# Side-chain swaps in an antibody Fv against a GTP-binding protein

The target was a GTP-binding protein from Alphaproteobacteria.

Target sequence, possibly a single domain: MSNTPHELADEFPEFAEKMHRLKVEDAHFAKLFDDYHEINRAIHRAEAKIEPTDDLHMEDMRKRRMVLKDEIYGMLMT

Starting Fv, numbered sequentially along each chain: VH: QVQLVQSGAEVKKPGASVKVSCKAFGYTFTSDAIHWVRQAPGQGLEWVGWIFPRSGVTRYAQKFQGRVTMTRDTSISTAYMELSRLRSDDTAVYYCARQRRGTLIGLDSWGQGTMVTVSS VL: DIQMTQSPSSVSASVGDRVTIACQASQYINNFLNWYQQRPGKAPQLLIYAASSLHSGVPSRFSGSGSGTDFTLTINSLQPEDFATYYCQQSWGTPMTFGGGTKLEIK

Structure prediction before any mutation:
Amino acid sequence: MSNTPHELADEFPEFAEKMHRLKVEDAHFAKLFDDYHEINRAIHRAEAKIEPTDDLHMEDMRKRRMVLKDEIYGMLMT
Amino acid sequence: QVQLVQSGAEVKKPGASVKVSCKAFGYTFTSDAIHWVRQAPGQGLEWVGWIFPRSGVTRYAQKFQGRVTMTRDTSISTAYMELSRLRSDDTAVYYCARQRRGTLIGLDSWGQGTMVTVSS
Amino acid sequence: DIQMTQSPSSVSASVGDRVTIACQASQYINNFLNWYQQRPGKAPQLLIYAASSLHSGVPSRFSGSGSGTDFTLTINSLQPEDFATYYCQQSWGTPMTFGGGTKLEIK
Repeated sequence: MSNTPHELADEFPEFAEKMHRLKVEDAHFAKLFDDYHEINRAIHRAEAKIEPTDDLHMEDMRKRRMVLKDEIYGMLMT
Repeated sequence: QVQLVQSGAEVKKPGASVKVSCKAFGYTFTSDAIHWVRQAPGQGLEWVGWIFPRSGVTRYAQKFQGRVTMTRDTSISTAYMELSRLRSDDTAVYYCARQRRGTLIGLDSWGQGTMVTVSS
Repeated sequence: DIQMTQSPSSVSASVGDRVTIACQASQYINNFLNWYQQRPGKAPQLLIYAASSLHSGVPSRFSGSGSGTDFTLTINSLQPEDFATYYCQQSWGTPMTFGGGTKLEIK
């Protein structure tokens, strides 16, 4: 497996160049990007039962991923 | 098939607030962003902000930060824009517009516009 | 903010003419450039996205070109329904911004 599900590059393929430039040029975007990566890894490990967690914590993590994705996407499309 | 239907025209006094609604039809409301764009009489287009209805995440143009609030009610597929502390230069037609997720497609569906007139 | 400068601000033309409208960004925007048509009293409508891609349902007489900072909308063989105002819009930098518009009038 070369990719984790829900990777930002797979979600927004047409925005690859803008995503790269914002990661370099915009500290806020870079932080959102890193936070998304971290939460997505945490969710994936929990779903694969490498680091299992309870249902409430999973729901919280997925909600946080959704918010981060929407903030990232908003910066990409505006 | 996609349609955005906005609330009717409003006349307000300076210092008041206005809340414009935008009801979506013909697509999954939570899938795409809703932008708000205004146009003063005889003028060009100015972006106000966006909301992503699924999460409620918003971003506003700096000019409107602190005066605008964008919300939604997903149960009725409706987005709202509230602008407070109105002044005469807020007189404009306010449009909602959809942007499809994950593409470079621009604002591909627009509401009919809501005229907001601010006069003393 | 990225400033979008359209030229000309107005143009008079006849049915059947070819018209070219220019849009210039104050800084690099790749191909993140859209074109909209607005008829009097109506909402804008998307014509072109990603600088050169024709939106669904838009007649092939419309075309867009350019990248970086200089962009062009071309209308081949004007029709009566094409007399409107045209706006470019960038989505590379935040906030998104529009050009001042180009009013296309019947000669």

All structures and changes in binding described here were computed predictions, not laboratory measurements.

## Mutant 1: H:Ser55 to Thr, L:Phe32 to Tyr, L:Thr94 to Asp

The starting design served as the first reference, the design to beat. In its heavy chain, H:Ser55 touched the target's Met66 and hydrogen-bonded to Asp70 (target residues carry no prefix). In its light chain, L:Phe32 lay against Phe15 and Lys18, while L:Thr94 grazed Met75 and Thr78.

The mutant ranked lower. It could not be placed reliably on the target, so no contacts showed whether the added methyl, hydroxyl or negative charge was responsible.

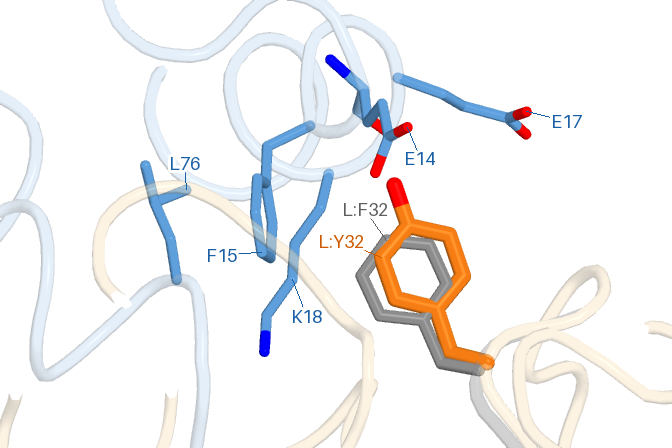
L:Phe32 to Tyr on the reference pose, with the old side chain gray, the new one orange, and target residues including Phe15 and Lys18 blue. These views use one predicted model apiece and draw its polar contacts as dashes; some don't hold up in repeat predictions, and the text doesn't count them.

## Mutant 2: H:Phe52 to Arg

The ring of H:Phe52, in CDR-H2, rested against Asp70 and Tyr73. With arginine there, the modelled interaction got weaker, and no dependable pose emerged. Although arginine could in principle pair with Asp70, a flexible, charged chain may have been a poor substitute for the ring's packing.

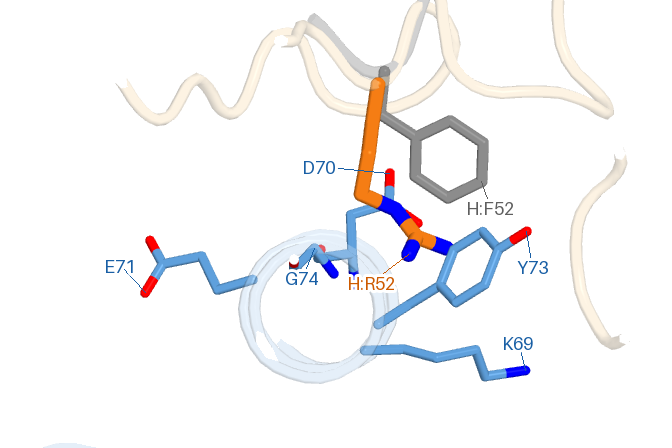
H:Phe52 to Arg on the reference pose, beside Asp70 and Tyr73.

## Mutant 3: H:Trp50 to Tyr, H:Arg59 to Val, H:Arg101 to Met, H:Thr103 to Trp

H:Trp50 covered Gly74, Met77 and Thr78, and the framework residue H:Arg59 touched Met75. In CDR-H3, H:Arg101 formed a salt bridge with Glu11, contacted Tyr73 and sat near Lys69, while H:Thr103 skimmed Glu14 and Phe15.

The predicted effect was negative, and the complex's geometry was uncertain. Shrinking the side chains over the target's C-terminal end may have cost packing, but no swap was isolated.

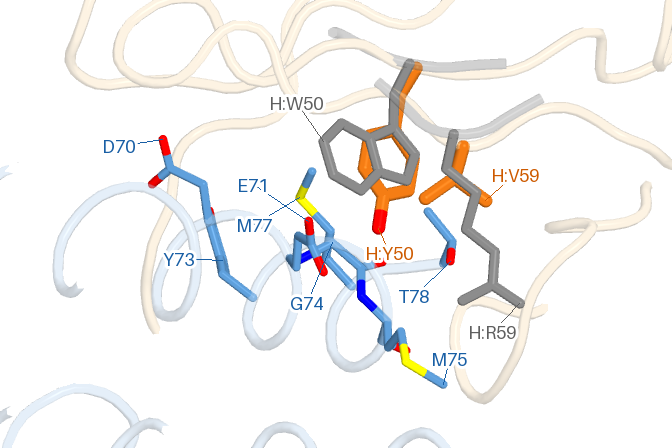
H:Trp50 to Tyr and H:Arg59 to Val on the reference pose, near Gly74, Met75, Met77 and Thr78.

## Mutant 4: L:Tyr28 to Lys

L:Tyr28, in CDR-L1, hydrogen-bonded to Glu17. Lysine was predicted to be neutral and was not kept. It only brushed Arg21 and formed no salt bridge with Glu17, which suggested that the original hydrogen bond contributed little.

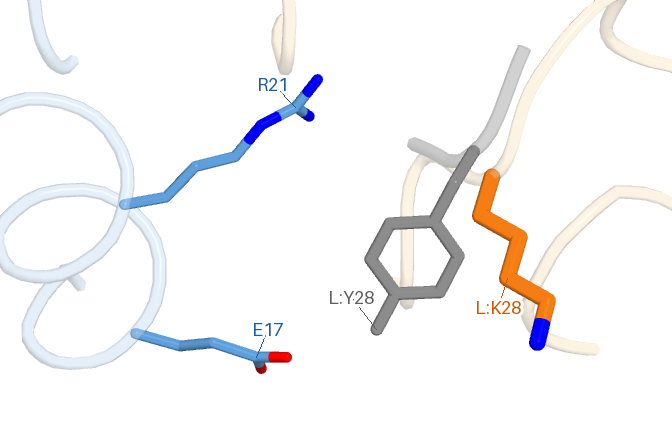
L:Tyr28 to Lys, with Glu17 and Arg21.

## Mutant 5: H:Arg54 to Trp

H:Arg54, in CDR-H2, leaned on Met66. The tryptophan mutant ranked about level with the reference, which stayed in place. The indole also met Met66, while neighbouring H:Ser55 lost its contact there. Methionine's flexible, nonpolar side chain apparently accepted either partner.

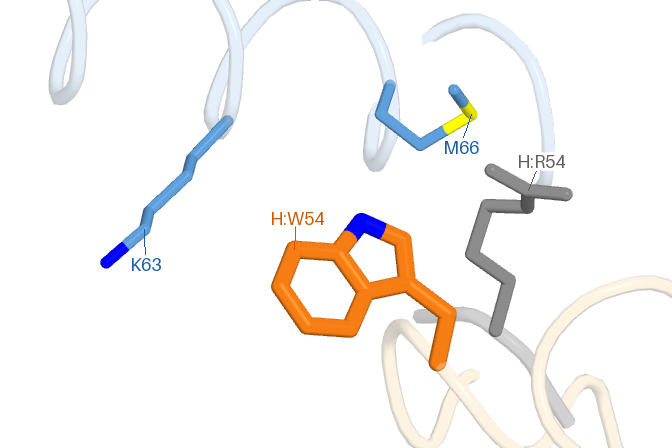
H:Arg54 to Trp, with Lys63 and Met66.

## Mutant 6: H:Phe52 to Tyr, H:Thr103 to Met, L:Ser91 to Asp

H:Phe52 contacted Asp70 and Tyr73, H:Thr103 lay at the fringe of Glu14 and Phe15, and the backbone of L:Ser91, in CDR-L3, hydrogen-bonded to Lys18.

Together the swaps were predicted to be deleterious. No trustworthy pose was available to explain why. An aspartate near Lys18 might seem attractive, but a backbone bond does not mean that the side chain points toward the lysine.

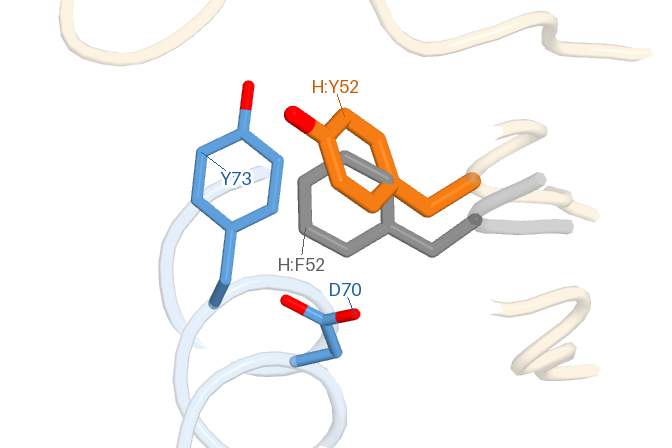
H:Phe52 to Tyr, with Asp70 and Tyr73.

## Mutant 7: H:Gln99 to Lys, L:Phe32 to Tyr, L:Trp92 to Tyr

H:Gln99 touched Met77, and L:Phe32 touched Phe15 and Lys18. L:Trp92 spread across Glu17, Lys18 and Arg21, with its backbone bonded to Lys18.

The modelled interaction weakened, leaving the Fv's placement unresolved. A charge beside nonpolar Met77 or a smaller ring at L:92 could each have been costly. L:Phe32 to Tyr had now appeared in two lower-ranking mutants, though never alone.

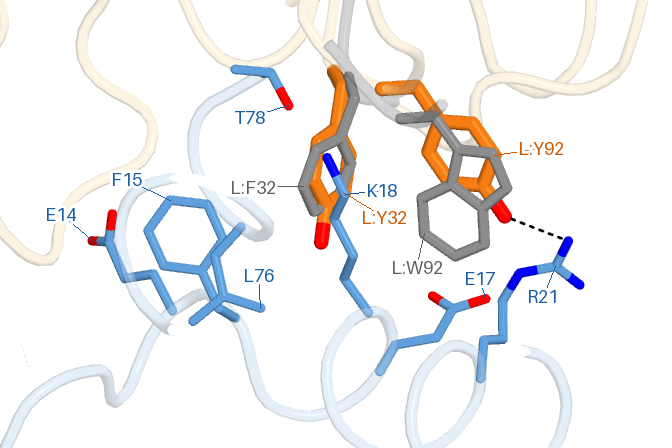
L:Trp92 to Tyr and L:Phe32 to Tyr, near Phe15, Glu17, Lys18 and Arg21.

## Mutant 8: H:Ala33 to Ile, H:Gly102 to Leu, L:Asn30 to Asp, L:Phe32 to Leu

H:Ala33, in CDR-H1, touched Met77, and the backbone of H:Gly102 hydrogen-bonded to Tyr73. L:Asn30 bonded to Glu17, while L:Phe32 rested on Phe15 and Lys18.

This combination ranked below the reference and gave no credible pose. Glycine allows backbone shapes that leucine disfavors, so a distorted CDR-H3 was one possible cause. Losing the flat ring at L:32 was another.

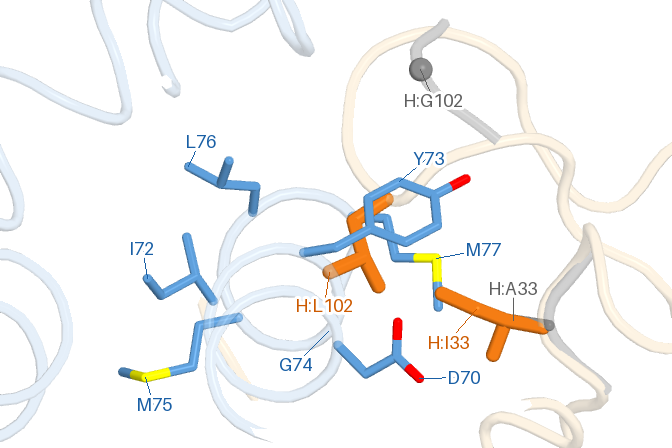
H:Gly102 to Leu and H:Ala33 to Ile on the reference pose, near Tyr73, Gly74 and Met77.

## Mutant 9: H:Gly102 to Leu, H:Leu104 to His, L:Trp92 to Tyr, L:Gly93 to His

H:Gly102 and H:Leu104 made backbone hydrogen bonds to Tyr73 and Glu14 respectively, and the leucine lay against Glu14 and Phe15. L:Trp92 covered Glu17, Lys18 and Arg21, while L:Gly93 scarcely reached Lys18 and Thr78.

The swaps had a negative predicted effect, with no settled binding geometry. Replacing glycines in both CDR3 loops may have caused strain or crowding, though the other swaps could also have contributed.

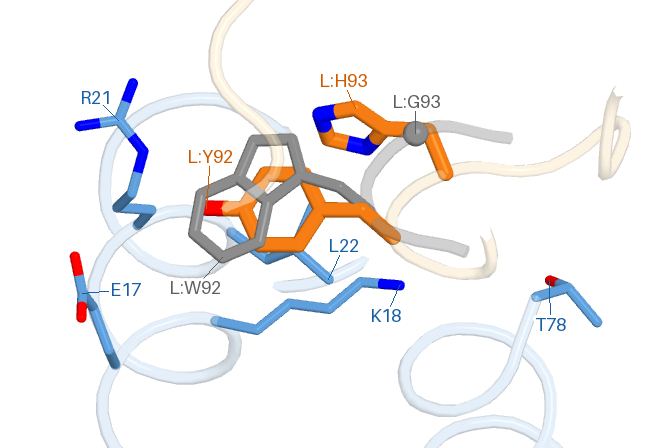
L:Trp92 to Tyr and L:Gly93 to His on the reference pose, near Glu17, Lys18, Arg21 and Thr78.

## Mutant 10: H:Gln99 to Arg, H:Arg101 to Tyr, L:Ser91 to Asn, L:Trp92 to Leu

H:Gln99 met Met77, and H:Arg101 engaged Glu11 and Tyr73 close to Lys69. L:Ser91 and L:Trp92 both held Lys18 through their backbones, and the tryptophan also reached Glu17 and Arg21.

The set was predicted to be deleterious, and its pose was too uncertain to interpret. Like mutant 7, it put a positive charge at H:99 and removed the indole at L:92, making both changes suspects.

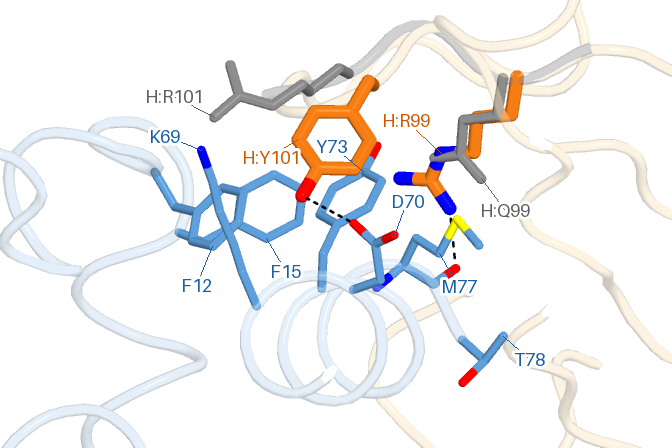
H:Arg101 to Tyr and H:Gln99 to Arg, near Lys69, Asp70, Tyr73 and Met77.

## Mutant 11: H:Arg54 to Tyr

Tyrosine replaced H:Arg54, which rested on Met66. The ranking hardly moved, and the starting design remained the reference.

The ring kept the Met66 contact, while H:Ser55 lost its own. Elsewhere, H:Arg101 no longer sat near Lys69, and L:Met96 lost a backbone hydrogen bond with Thr78. As with tryptophan, H:54 seemed tolerant of a different large side chain.

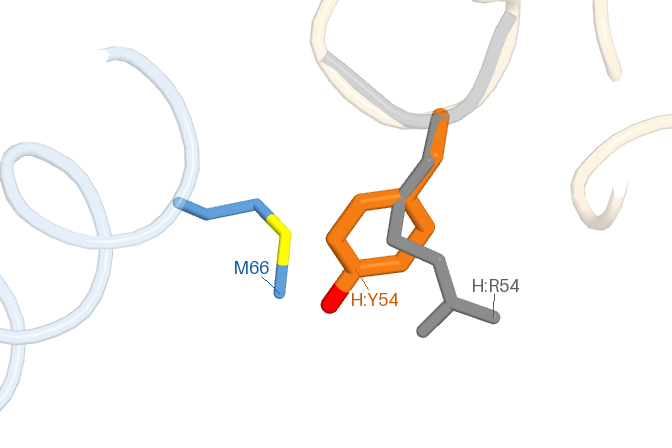
H:Arg54 to Tyr, beside Met66.

## Mutant 12: H:Arg101 to Tyr

H:Arg101 lay against Tyr73 and bonded to it through the backbone. Its charge paired with Glu11 but also sat close to the positive Lys69.

With this swap alone, the modelled interaction got much stronger, and the mutant became the reference. H:Tyr101 nestled among Phe12, Lys69, Asp70 and Tyr73 and hydrogen-bonded to Asp70. L:Tyr28 gained packing against Glu17, and L:Thr94 formed hydrogen bonds with Thr78 as L:Met96 let go of it.

A neutral ring probably suited this partly aromatic patch and relieved repulsion from Lys69, outweighing the lost salt bridge. In mutant 10, the accompanying swaps had evidently masked the benefit.

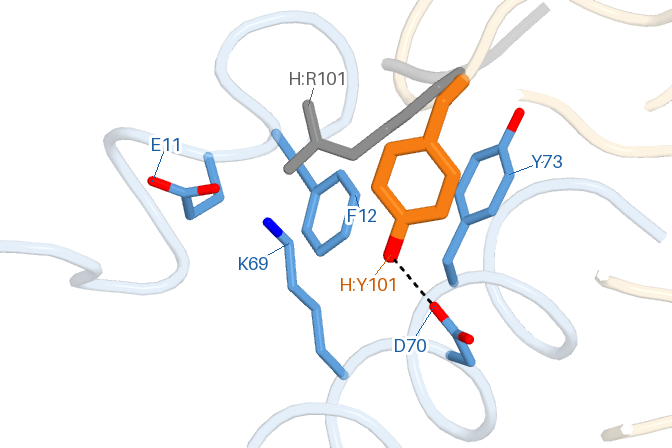
H:Arg101 to Tyr, among Glu11, Phe12, Lys69, Asp70 and Tyr73.

## Mutant 13: H:Ala33 to Trp, H:Leu104 to Lys, L:Thr94 to Ser

In the new reference, H:Ala33 had no consistent target contact. H:Leu104 touched Glu14 and Phe15, and L:Thr94 hydrogen-bonded to Thr78.

The predicted effect was positive, and all three swaps were carried forward. H:Trp33 reached Tyr73, Gly74, Met77 and Thr78. H:Lys104 preserved the leucine's contacts, whereas L:Ser94 disengaged. H:His35 and H:Trp50 gained interactions with Thr78, although H:Phe52 left Tyr73 and H:Tyr101 lost its bond to Asp70.

The indole plausibly filled space over Gly74, which has no side chain, and lysine may have complemented acidic Glu14. Their separate contributions remained unknown.

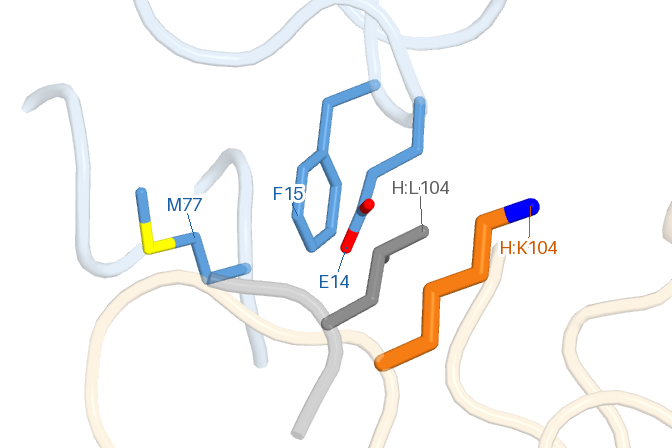
H:Leu104 to Lys, with Glu14, Phe15 and Met77.

## Mutant 14: H:Phe52 to His, H:Ser55 to Asp, L:Asn30 to Gln, L:Ser91 to Arg

H:Phe52 touched Asp70, while H:Ser55 bonded to it and also met Met66. L:Asn30 hydrogen-bonded to Glu17, and the L:Ser91 backbone to Lys18.

This mutant ranked far lower. H:His52 still touched Asp70, but H:Asp55 and L:Gln30 lost their predecessors' hydrogen bonds. L:Arg91 engaged Met77, while H:Trp33, H:His35 and H:Trp50 all lost packing against Thr78. Repulsion between H:Asp55 and Asp70, or crowding of the target's C-terminus by arginine, could have contributed.

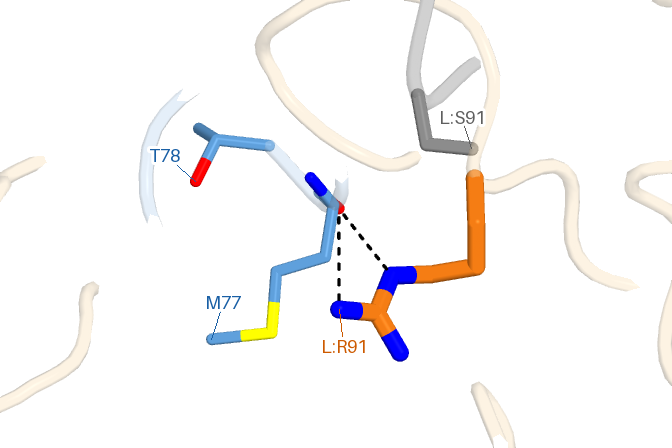
L:Ser91 to Arg, with Met77 and Thr78.

## Mutant 15: H:Phe52 to Ile

Isoleucine replaced the H:Phe52 ring that rested on Asp70. The swap was predicted to be strongly deleterious, and no reliable complex emerged. A branched side chain perhaps fitted poorly among this reference's neighbouring residues, but there were no contacts to confirm it.

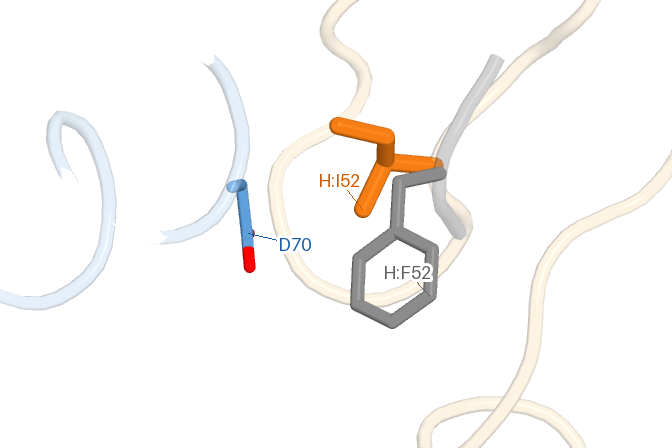
H:Phe52 to Ile, beside Asp70.

## Mutant 16: H:Phe52 to Ile, H:Ser55 to Thr, H:Gln99 to Ile, L:Asn30 to Asp

H:Phe52 and H:Ser55 both contacted Asp70, the serine with a hydrogen bond. H:Gln99 bonded to the Met77 backbone and touched Thr78, and L:Asn30 bonded to Glu17.

The mutant ranked higher and became the reference, with a shifted pose. H:Ile52 met Asp70, and H:Ile99 lay against Tyr73. H:Trp33 reached Asp70, H:Tyr101 reached Met66, and the H:Arg100 backbone bonded to Tyr73. However, H:Thr55 only grazed Asp70, L:Asp30 sat near the like charge of Glu17, and H:Trp33 and H:His35 left Thr78.

H:Phe52 to Ile thus depended on its context. Nonpolar packing against Tyr73 may have favored a pose that accommodated it, although no single swap could be credited.

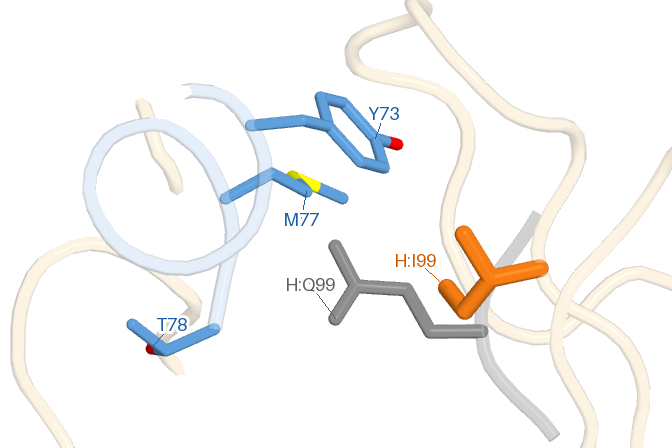
H:Gln99 to Ile, with Tyr73, Met77 and Thr78.

## Mutant 17: H:Gly102 to Lys, H:Ile105 to Arg, L:Ser94 to Gly

These residues made only glancing contacts: H:Gly102 with Glu11, Phe12, Glu14, Phe15 and Tyr73, H:Ile105 with Met77, and L:Ser94 with Thr78.

The modelled interaction became much weaker, and the pose was undetermined. Despite the nearby glutamates, CDR-H3 may have lacked room for long, charged side chains. Every mutant replacing H:Gly102 had ranked lower, though always with other swaps present.

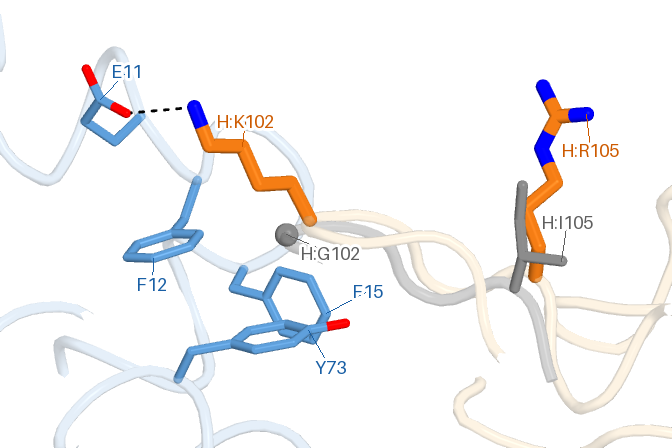
H:Gly102 to Lys and H:Ile105 to Arg, near Glu11, Phe12, Phe15 and Tyr73.

## Mutant 18: H:Gly106 to His

H:Gly106, in CDR-H3, lay just within reach of Met77. Histidine had a large negative predicted effect and was not kept.

It hydrogen-bonded to the Met77 backbone, but H:Tyr101 lost its packing against Asp70 and its bond to that residue's backbone, and L:Ser91 lost contact with Met77. The added bulk probably disturbed interactions worth more than the new bond.

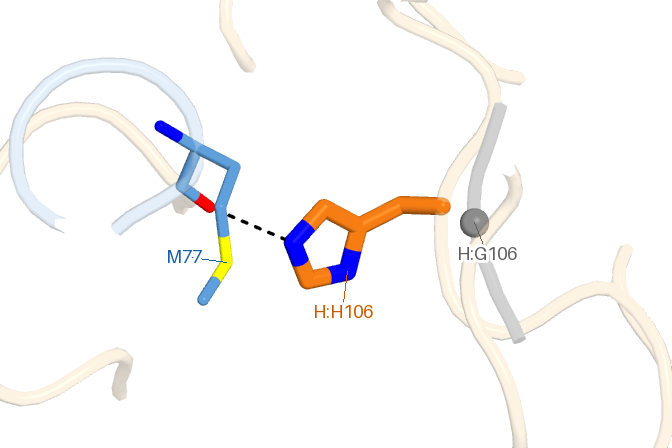
H:Gly106 to His, beside Met77.

## The final design

Mutant 16 was the best design and ranked far above the start. It carried H:Ala33 to Trp, H:Phe52 to Ile, H:Ser55 to Thr, H:Gln99 to Ile, H:Arg101 to Tyr, H:Leu104 to Lys, L:Asn30 to Asp and L:Thr94 to Ser. Its interface was predicted with confidence.

Final sequence: VH: QVQLVQSGAEVKKPGASVKVSCKAFGYTFTSDWIHWVRQAPGQGLEWVGWIIPRTGVTRYAQKFQGRVTMTRDTSISTAYMELSRLRSDDTAVYYCARIRYGTKIGLDSWGQGTMVTVSS VL: DIQMTQSPSSVSASVGDRVTIACQASQYIDNFLNWYQQRPGKAPQLLIYAASSLHSGVPSRFSGSGSGTDFTLTINSLQPEDFATYYCQQSWGSPMTFGGGTKLEIK

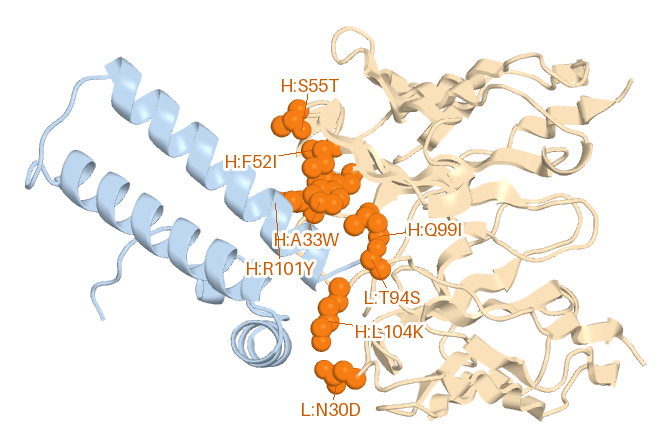
The whole final complex, with the target pale blue, the binder pale orange and side chains that differ from the start as orange spheres.

## What this target wants from a binder

The predictions favored aromatic and nonpolar side chains along the target helix from Met66 to Gly74. The clearest case was tyrosine at H:101, with a ring for packing and a hydroxyl suited to Asp70. Tryptophan at H:33 and isoleucines at H:52 and H:99 extended this surface, but were supported only in combinations. H:Arg54, replaceable by aromatics in the starting design, formed a salt bridge with Asp70 in the final one, and the CDR-H3 backbone held Tyr73.

Around Glu14 to Arg21, the favored design used a long side chain at H:104 and retained the rings of L:Phe32 and L:Trp92. Small L:Ser91 and nonpolar L:Met96 held the target's C-terminal end. L:Asp30, close to Glu17, may merely have been tolerated.

The predictions argued against bulk at H:106 and against the lone swaps tried at H:52. With less certainty, since the swaps came in groups, they disfavored replacing H:Gly102, shrinking L:Trp92, and placing positive charge at H:99 or negative charge at H:55. Overall, they favored close packing around Asp70 and Tyr73, with the CDR-H3 glycines intact, over simply adding charges opposite to the target's.